# A nanobody meets a tautomerase-like protein

The starting design is a 120-residue nanobody modelled against a 4-oxalocrotonate tautomerase-like domain-containing protein from *Aureimonas endophytica*. It sits across a short helix and the neighbouring loops.

Target: MPHVNVKLATGRSEEQKRELTRRIVEAVTSTVGCDEDAVSVAIQDVPMAEWNDAVYVPEIEPSLDGLYKKPGYGRPG

Starting nanobody: DVQLVESGGGLVQAGGSLGLSCAASGTLAKVLGVGWYRQAPGKQREMVATSDDLGGIDYADSAKGRFTISRDNAKNTVYLQMNSLKPEDTAVYYCNYAGLDSRRYMRNYWGQGTQVTVSS

Predicted structure:
């Protein structure tokens, strides 16, 4: 039962979010071999000025060594 | 380092208009987004409008249809046109530049703020 949670900087349109969702569902179903009905996708908008405090520090930084794809950016310590 | 200076604030009657500007100076490595935030006394600072480097623009619900963010890249300046002002818009308005420094660290730069007061 895959669940995908996407956090984005604000500014993407609803059409972009729907297209992103469709491509995510396709990637998950074709790769892990599940029905579309098993997949859920959430999208959270985060203002860019809040990114470090709302996303990077609480979620990315503690898991950094374990990420399958690391960011090409960081934050000052 | 980056310095931001807001201007254009002042006292205006309800229903009126104000234009804010924010001039950036200093070394900007890579600007990912710019925005306007506001803080009224006793309240948390809130997003008003943002513009990013991919053409995305977002407004708080309270600003939609009344406020417009724009940029002049030649002057390194971001603007907020505020129309149909209400007493609830009274706050200190801050501009924000968010971006990567030369070491690829995510930084926020803030101005000192400009007071907007809307009288009834």
């Amino acid at each position: 039962m895959p669940h995908v949670n996407v956090k984005l900087a604000t500014g993407r349109s609803e059409e972009q979010k729907r297209e992103l969702t469709r491509r995510i569902v396709e990637a998950v179903t074709s790769t892990v071999g599940c029905d579309e009905d098993a997949v859920s996708v959430a999208i959270q908008d985060v203002p860019m000025a809040e990114w470090n405090d709302a996303v990077y520090v609480p979620e990315i930084e503690p898991s950094l060594d374990g990420l399958y794809k690391k960011p090409g950016y960081g934050r000052p310590g | 380092d980056v310095q931001l200076v807001e201007s254009g604030g002042g006292l205006v009657q309800a229903g009126g208009s104000l234009g804010l500007s924010c001039a950036a100076s200093g070394t900007l490595a890579k600007v990912l987004g710019v925005g306007w935030y506001r803080q009224a006394p006793g309240k948390q600072r809130e997003m008003v409008a943002t513009s990013d480097d991919l053409g995305g623009i977002d407004y708080a619900d309270s600003a939609k249809g009344r406020f417009t963010i724009s940029r002049d890249n030649a002057k390194n300046t971001v603007y907020l046109q505020m129309n149909s002002l209400k007493p609830e818009d009274t706050a200190v308005y801050y501009c924000n530049y968010a971006g990567l420094d030369s070491r690829r660290y995510m930084r926020n730069y803030w101005g000192q703020g400009t007071q907007v007061t809307v009288s009834s």

Numbering runs sequentially along each chain, without an antibody scheme. On the target helix, M48 meets the binder's L32 and A98, while A49 meets the binder's Y37, N108 and W110. The nanobody's CDR3 loop follows the target from G72 to P76, and D52 in its CDR2 loop forms a salt bridge with target R12.

All structures and binding effects here are computed, so treat them as plausible estimates that no experiment has measured.

## Round 1: Y to I at position 105, M to F at position 106

Is this pair of mutations enhancing, neutral or detrimental for affinity? Enhancing, the prediction says, and the pair becomes part of the running best.

In CDR3, I105 lies against target G74, R75 and P76, as the tyrosine did. F106 keeps the backbone hydrogen bonds to target N52 and G74 and the contact with M48, but trades packing on N52 for W51 and Y73. Binder N108 shifts its hydrogen bond from the backbone of target A49 to that of M48. Phenylalanine plausibly suits its aromatic neighbours, though neither mutation can take sole credit.

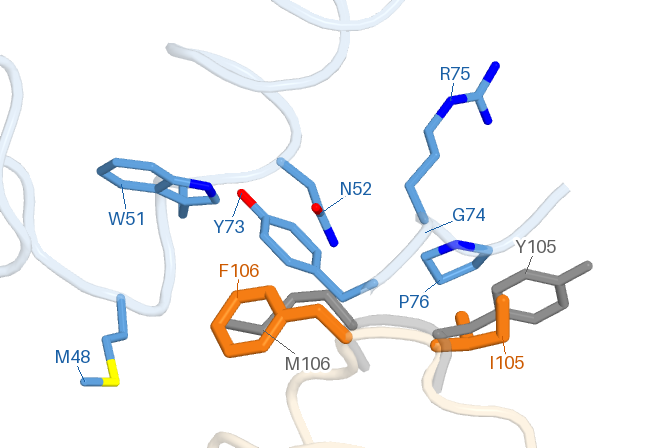
Y to I at position 105 and M to F at position 106, with old side chains gray, new ones orange and target residues, including M48, W51 and Y73, blue. Dashes in these pictures mark polar contacts in a single prediction; some don't hold up in repeat predictions, and the text doesn't count them.

## Round 2: L to D at position 32, F to I at position 106

True or false: these changes would impair recognition? True, and severely so in the prediction.

No reliable pose emerges, so the new contacts are unknown. Both original side chains rest on target M48. Putting a charge beside that greasy methionine while removing an aromatic ring probably undermines the hydrophobic centre of the interface.

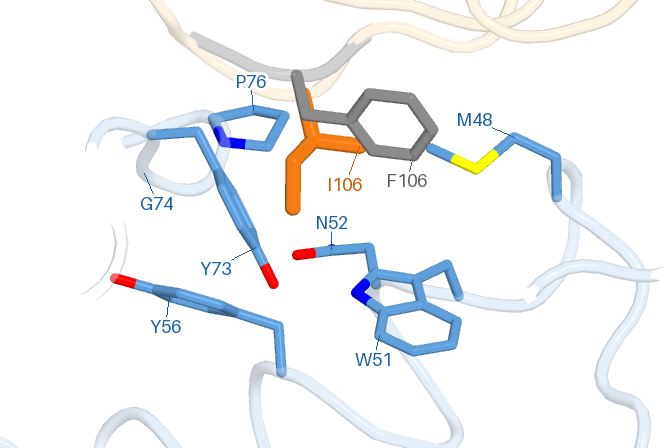
F to I at position 106, with target residues including M48, W51 and Y73.

## Round 3: N to V at position 108

How does this variant fare against the running best? It is predicted to fare better, and V108 is carried forward.

Valine gives up the hydrogen bond to target M48's backbone but stays against A49. In the binder's framework, Y37 leaves target P47 to pack against E50 and hydrogen bond with it. A small nonpolar side chain may match the alanine better than an amide does.

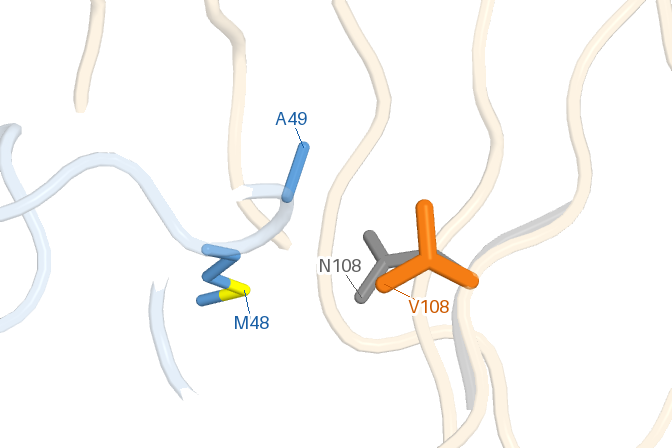
N to V at position 108, beside target M48 and A49.

## Round 4: T to Y at position 50, R to N at position 104

Do these mutations tighten or loosen binding? They loosen it, going by the model.

In CDR2, Y50 replaces a hydrogen bond to target T10 with packing on T10 and M48. In CDR3, N104 keeps the backbone bond to target G74 but loses arginine's bond to the G72 backbone. Either lost bond, or tyrosine's bulk, could be responsible.

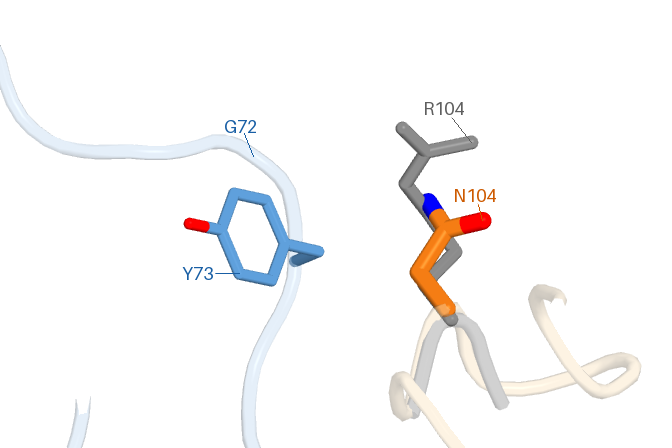
R to N at position 104, beside target G72 and Y73.

## Round 5: D to Y at position 52, G to P at position 56

Would you class this pair as helpful, neutral or harmful? Very harmful to predicted binding.

The variant cannot be placed on the target with confidence. Tyrosine cannot reproduce D52's salt bridge with target R12, and proline restricts the backbone where G56 only grazed target G11 and R12. Either could unsettle CDR2.

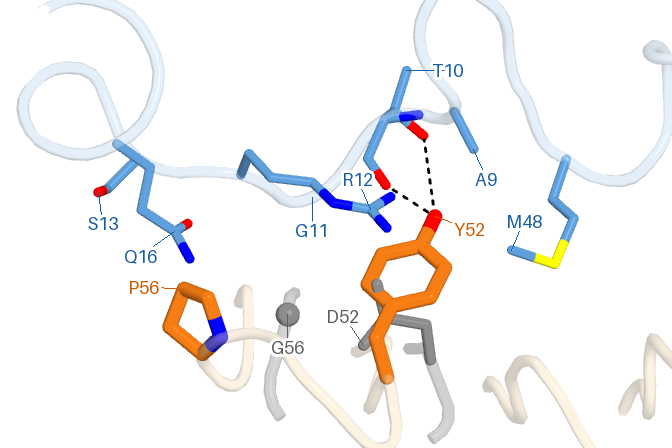
D to Y at position 52 and G to P at position 56, with target residues including G11 and R12.

## Round 6: G to W at position 56, I to N at position 105

Is it true that recognition would suffer with these substitutions? Yes, it is expected to suffer badly.

W56 presses against target G11, R12 and Q16, while N105 retains isoleucine's partners. Elsewhere, binder Y37, M47 and F106 lose their packing on target E50, P47 and Y73, respectively. The tryptophan may nudge the nanobody out of position, though the more polar N105 could contribute.

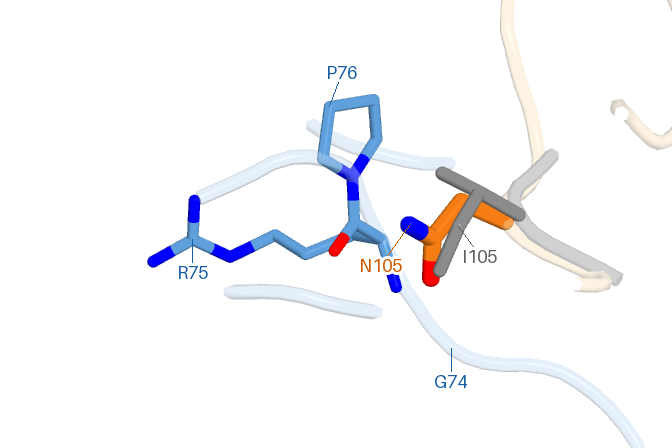
I to N at position 105, beside target G74, R75 and P76.

## Round 7: D to F at position 53

How does phenylalanine here compare with the running best? About equally in the prediction, so it is not kept.

Neither side chain makes lasting contact with the target, which probably explains the indifference. Binder L100 picks up packing on target Y73 without evident benefit.

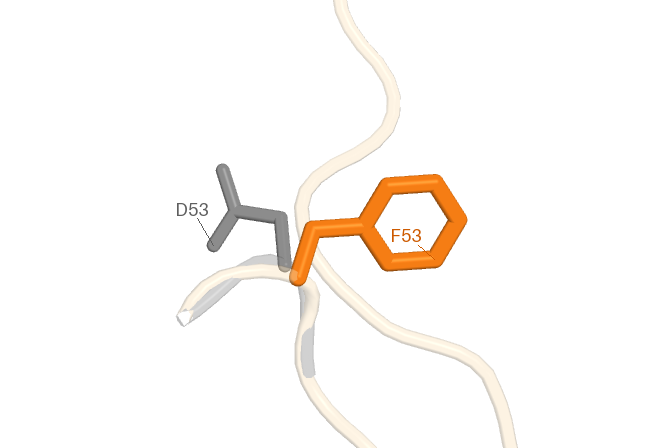
D to F at position 53, with no target residue near enough to draw.

## Round 8: D to G at position 58

With glycine here, is binding tighter or looser? Tighter, as modelled, and G58 joins the running best.

Binder D58 rested on target T10 but also sat near target D45, another negative charge. Glycine hardly reaches T10, and binder T50 loses its hydrogen bond to that residue. Relief of charge repulsion seems to outweigh both losses.

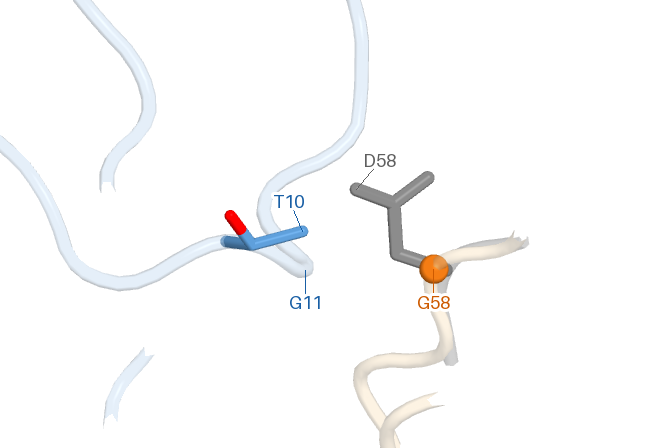
D to G at position 58, beside target T10 and G11.

## Round 9: I to H at position 57

Is histidine's effect on affinity enhancing, neutral or detrimental? The computed effect is neutral, and I57 stays.

Both residues merely brush target G11, so the side chain's chemistry appears to matter little here.

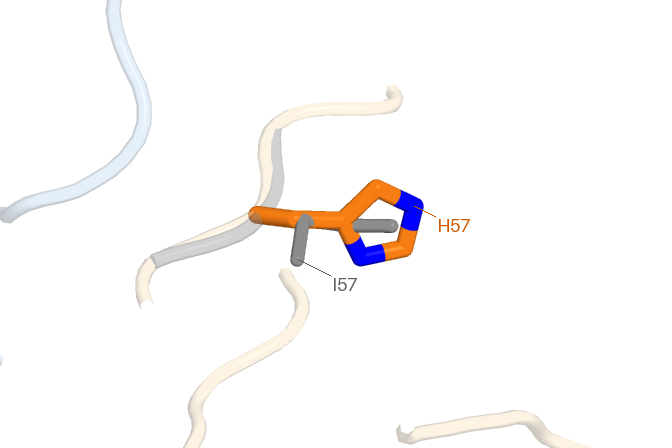
I to H at position 57, with no target residue close enough to show.

## Round 10: R to K at position 104

True or false: lysine would impair recognition? False; predicted recognition holds steady, and R104 is retained.

Lysine loses the hydrogen bond to target G72's backbone but preserves the backbone-to-backbone bond with G74. The G72 bond therefore looks dispensable, which casts some suspicion on Y50 in round 4.

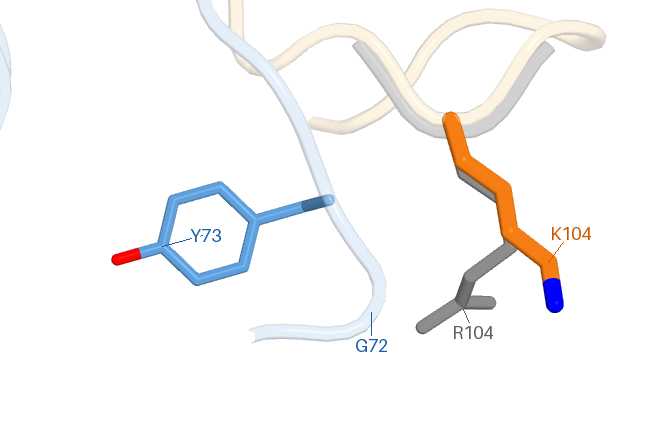
R to K at position 104, beside target G72 and Y73.

## Round 11: G to H at position 56, I to L at position 57

How does this double mutant fare against the running best? Worse, according to the prediction.

H56 packs against target G11 and R12 and hydrogen bonds to Q16, while L57 skims G11 much as isoleucine did. The added contacts do not explain the decline. Losing glycine's small size or backbone freedom may cost more than they return.

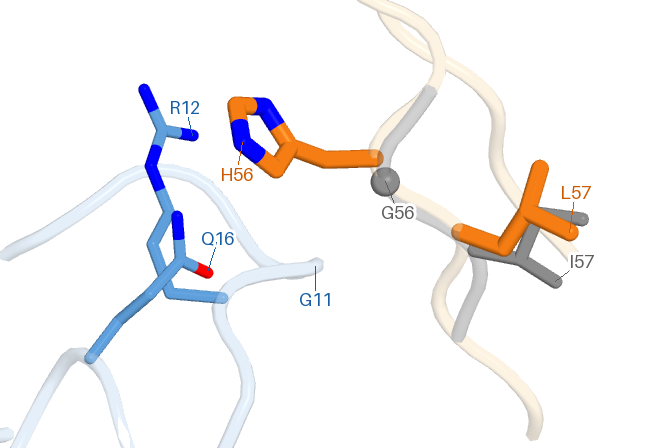
G to H at position 56 and I to L at position 57, with target G11, R12 and Q16.

## Round 12: A to V at position 98

Does valine tighten or loosen the hold on the target? It is predicted to loosen it.

Binder A98 sits against target M48, and valine reaches both M48 and A49. The space beside the helix may already be filled, leaving little room for two more methyl groups.

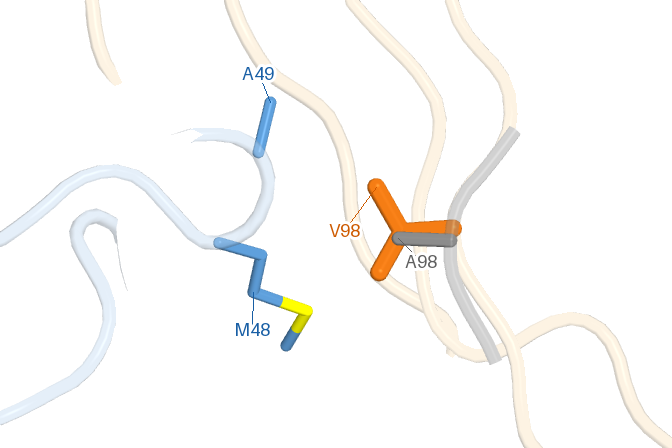
A to V at position 98, beside target M48 and A49.

## Round 13: G to F at position 56

Is this mutation favourable, neutral or unfavourable for affinity? Strongly unfavourable in the model.

Phenylalanine leans on target G11, R12 and Q16, as tryptophan did in round 6, where glycine made scarcely any contact. With no accompanying mutation, replacing G56 is enough for a large setback, perhaps because the loop lies too close to the target to fit a ring.

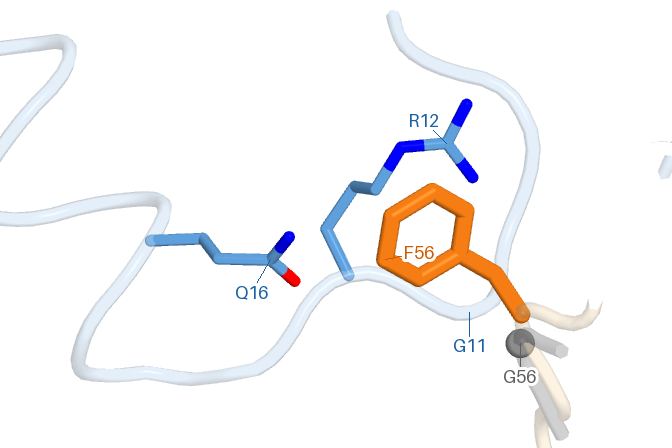
G to F at position 56, beside target G11, R12 and Q16.

## Round 14: I to V at position 57, V to T at position 108

Would it be true to say this pair impairs recognition? Yes, predicted recognition weakens.

Position 57 still only grazes target G11. T108 stays on target A49, which binder N96 now touches too, so no lost contact explains the result. Threonine is shaped like valine but swaps a methyl for a hydroxyl, possibly a poorer match for alanine. That makes it the likelier cause, though it is not tested alone.

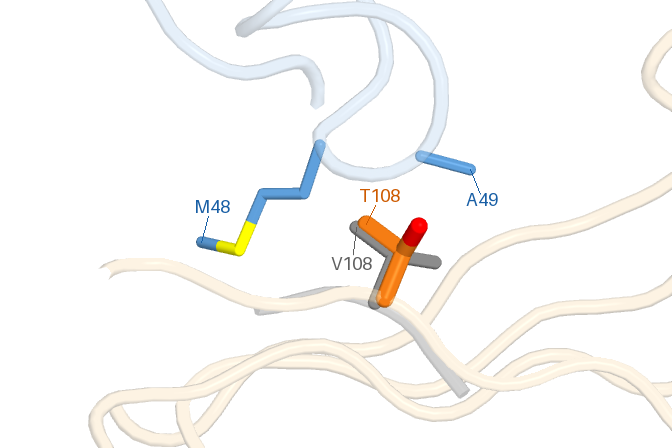
V to T at position 108, beside target M48 and A49.

## Round 15: I to N at position 57

How does asparagine measure up to the running best? The two designs are predicted to be about level, so I57 remains.

The faint contact with target G11 persists, and binder L54 gains packing on target R12. As with histidine, a polar residue seems acceptable at this peripheral spot.

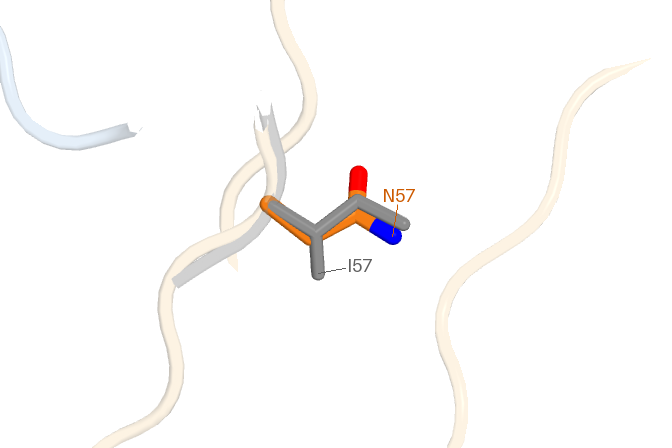
I to N at position 57, with no target residue within drawing range.

## Round 16: G to L at position 56

Is binding tightened or loosened by leucine? Greatly loosened, by the look of the prediction.

Leucine packs against target R12, which glycine hardly touched. The trouble thus extends beyond aromatic rings, suggesting that this position needs glycine's compactness or flexibility.

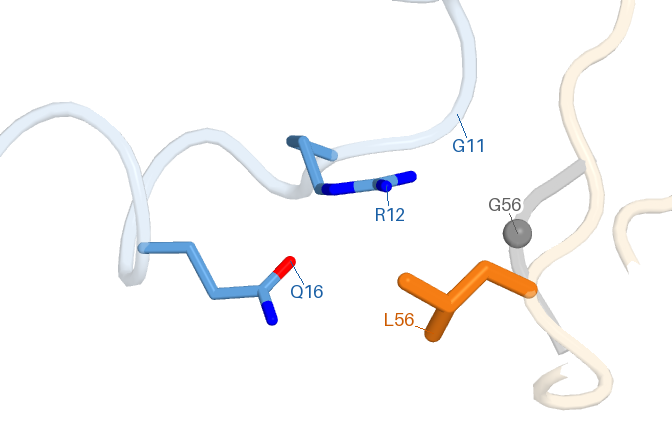
G to L at position 56, beside target G11, R12 and Q16.

## Round 17: T to I at position 50, F to Y at position 106

Enhancing, neutral or detrimental: where does this pair fall? It is detrimental to computed affinity.

I50 settles on target T10, which threonine only brushed. Y106 keeps phenylalanine's contacts, adds packing on target W51 and N52, and hydrogen bonds to the backbone of M48. These gains leave the outcome unexplained. Burying a hydroxyl may be costly, or position 50 may dislike larger residues, which would also fit round 4.

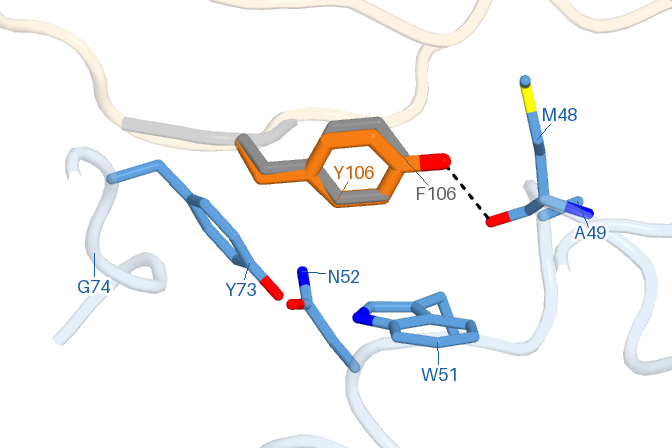
F to Y at position 106, with target residues including M48, W51, N52 and Y73.

## Round 18: L to I at position 32, V to R at position 108

True or false: these mutations would hinder recognition? True, with a large predicted loss.

There is no trustworthy pose to inspect. Binder L32 and V108 lay against target M48 and A49, respectively. A long, charged arginine seems ill suited to valine's place, although isoleucine's different branching could also disturb the fit.

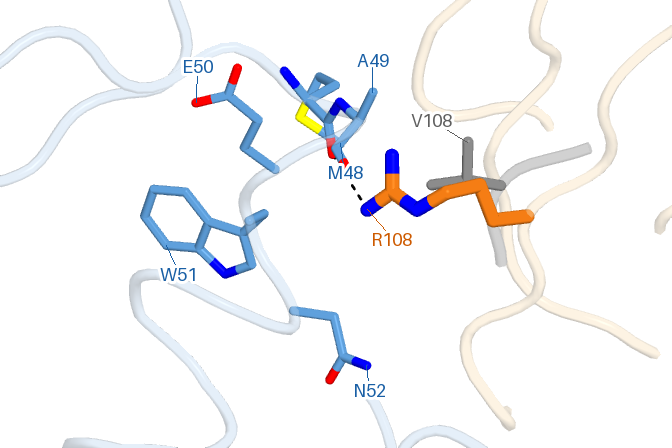
V to R at position 108, with target residues M48 through N52.

## Round 19: R to Q at position 104

How does glutamine fare against the running best? About equally, the model suggests, and it is not adopted.

Like lysine, it drops the bond to target G72 and keeps the backbone bond to G74. Since glutamine is neutral, the positive charge appears optional too.

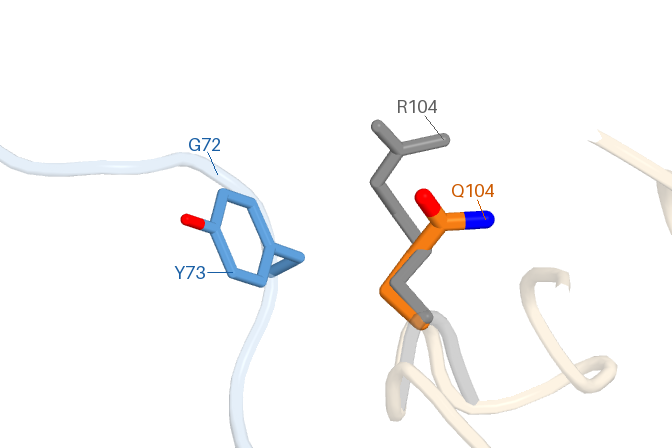
R to Q at position 104, beside target G72 and Y73.

## The final design

The best design overall is the one from round 8: DVQLVESGGGLVQAGGSLGLSCAASGTLAKVLGVGWYRQAPGKQREMVATSDDLGGIGYADSAKGRFTISRDNAKNTVYLQMNSLKPEDTAVYYCNYAGLDSRRIFRVYWGQGTQVTVSS

It carries D to G at position 58, Y to I at position 105, M to F at position 106 and N to V at position 108. It is predicted to bind far better than the start, with a confidently modelled interface.

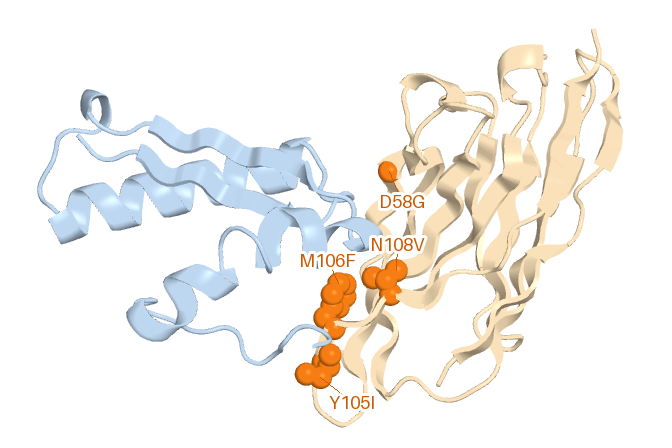
The final complex, with the target pale blue, the binder pale orange and side chains that differ from the start as orange spheres.

## What this target wants

The predictions favour a close, largely nonpolar fit around the target helix. Binder L32, a small A98 and an aromatic F106 surround target M48, while V108, W110 and Y37 cover target A49. Y37 also hydrogen bonds to target E50, and binder M47 rests on target P47.

Along the target's loops, they favour backbone hydrogen bonds from binder positions 104 and 106 to G74, with I105 packed alongside. CDR2 does best in these models with D52 paired to target R12, glycine at 56, and no negative charge at 58 near target D45. Binder positions 53, 57 and 104 tolerate the single substitutions tried.

The clearest things to avoid are bulk at binder positions 56 and 98. Paired mutations argue more tentatively against polar residues at 108, larger ones at 50, and replacing L32, D52 or F106. Extra contacts alone are a poor guide here, since several variants touch more of the target yet are predicted to bind less well.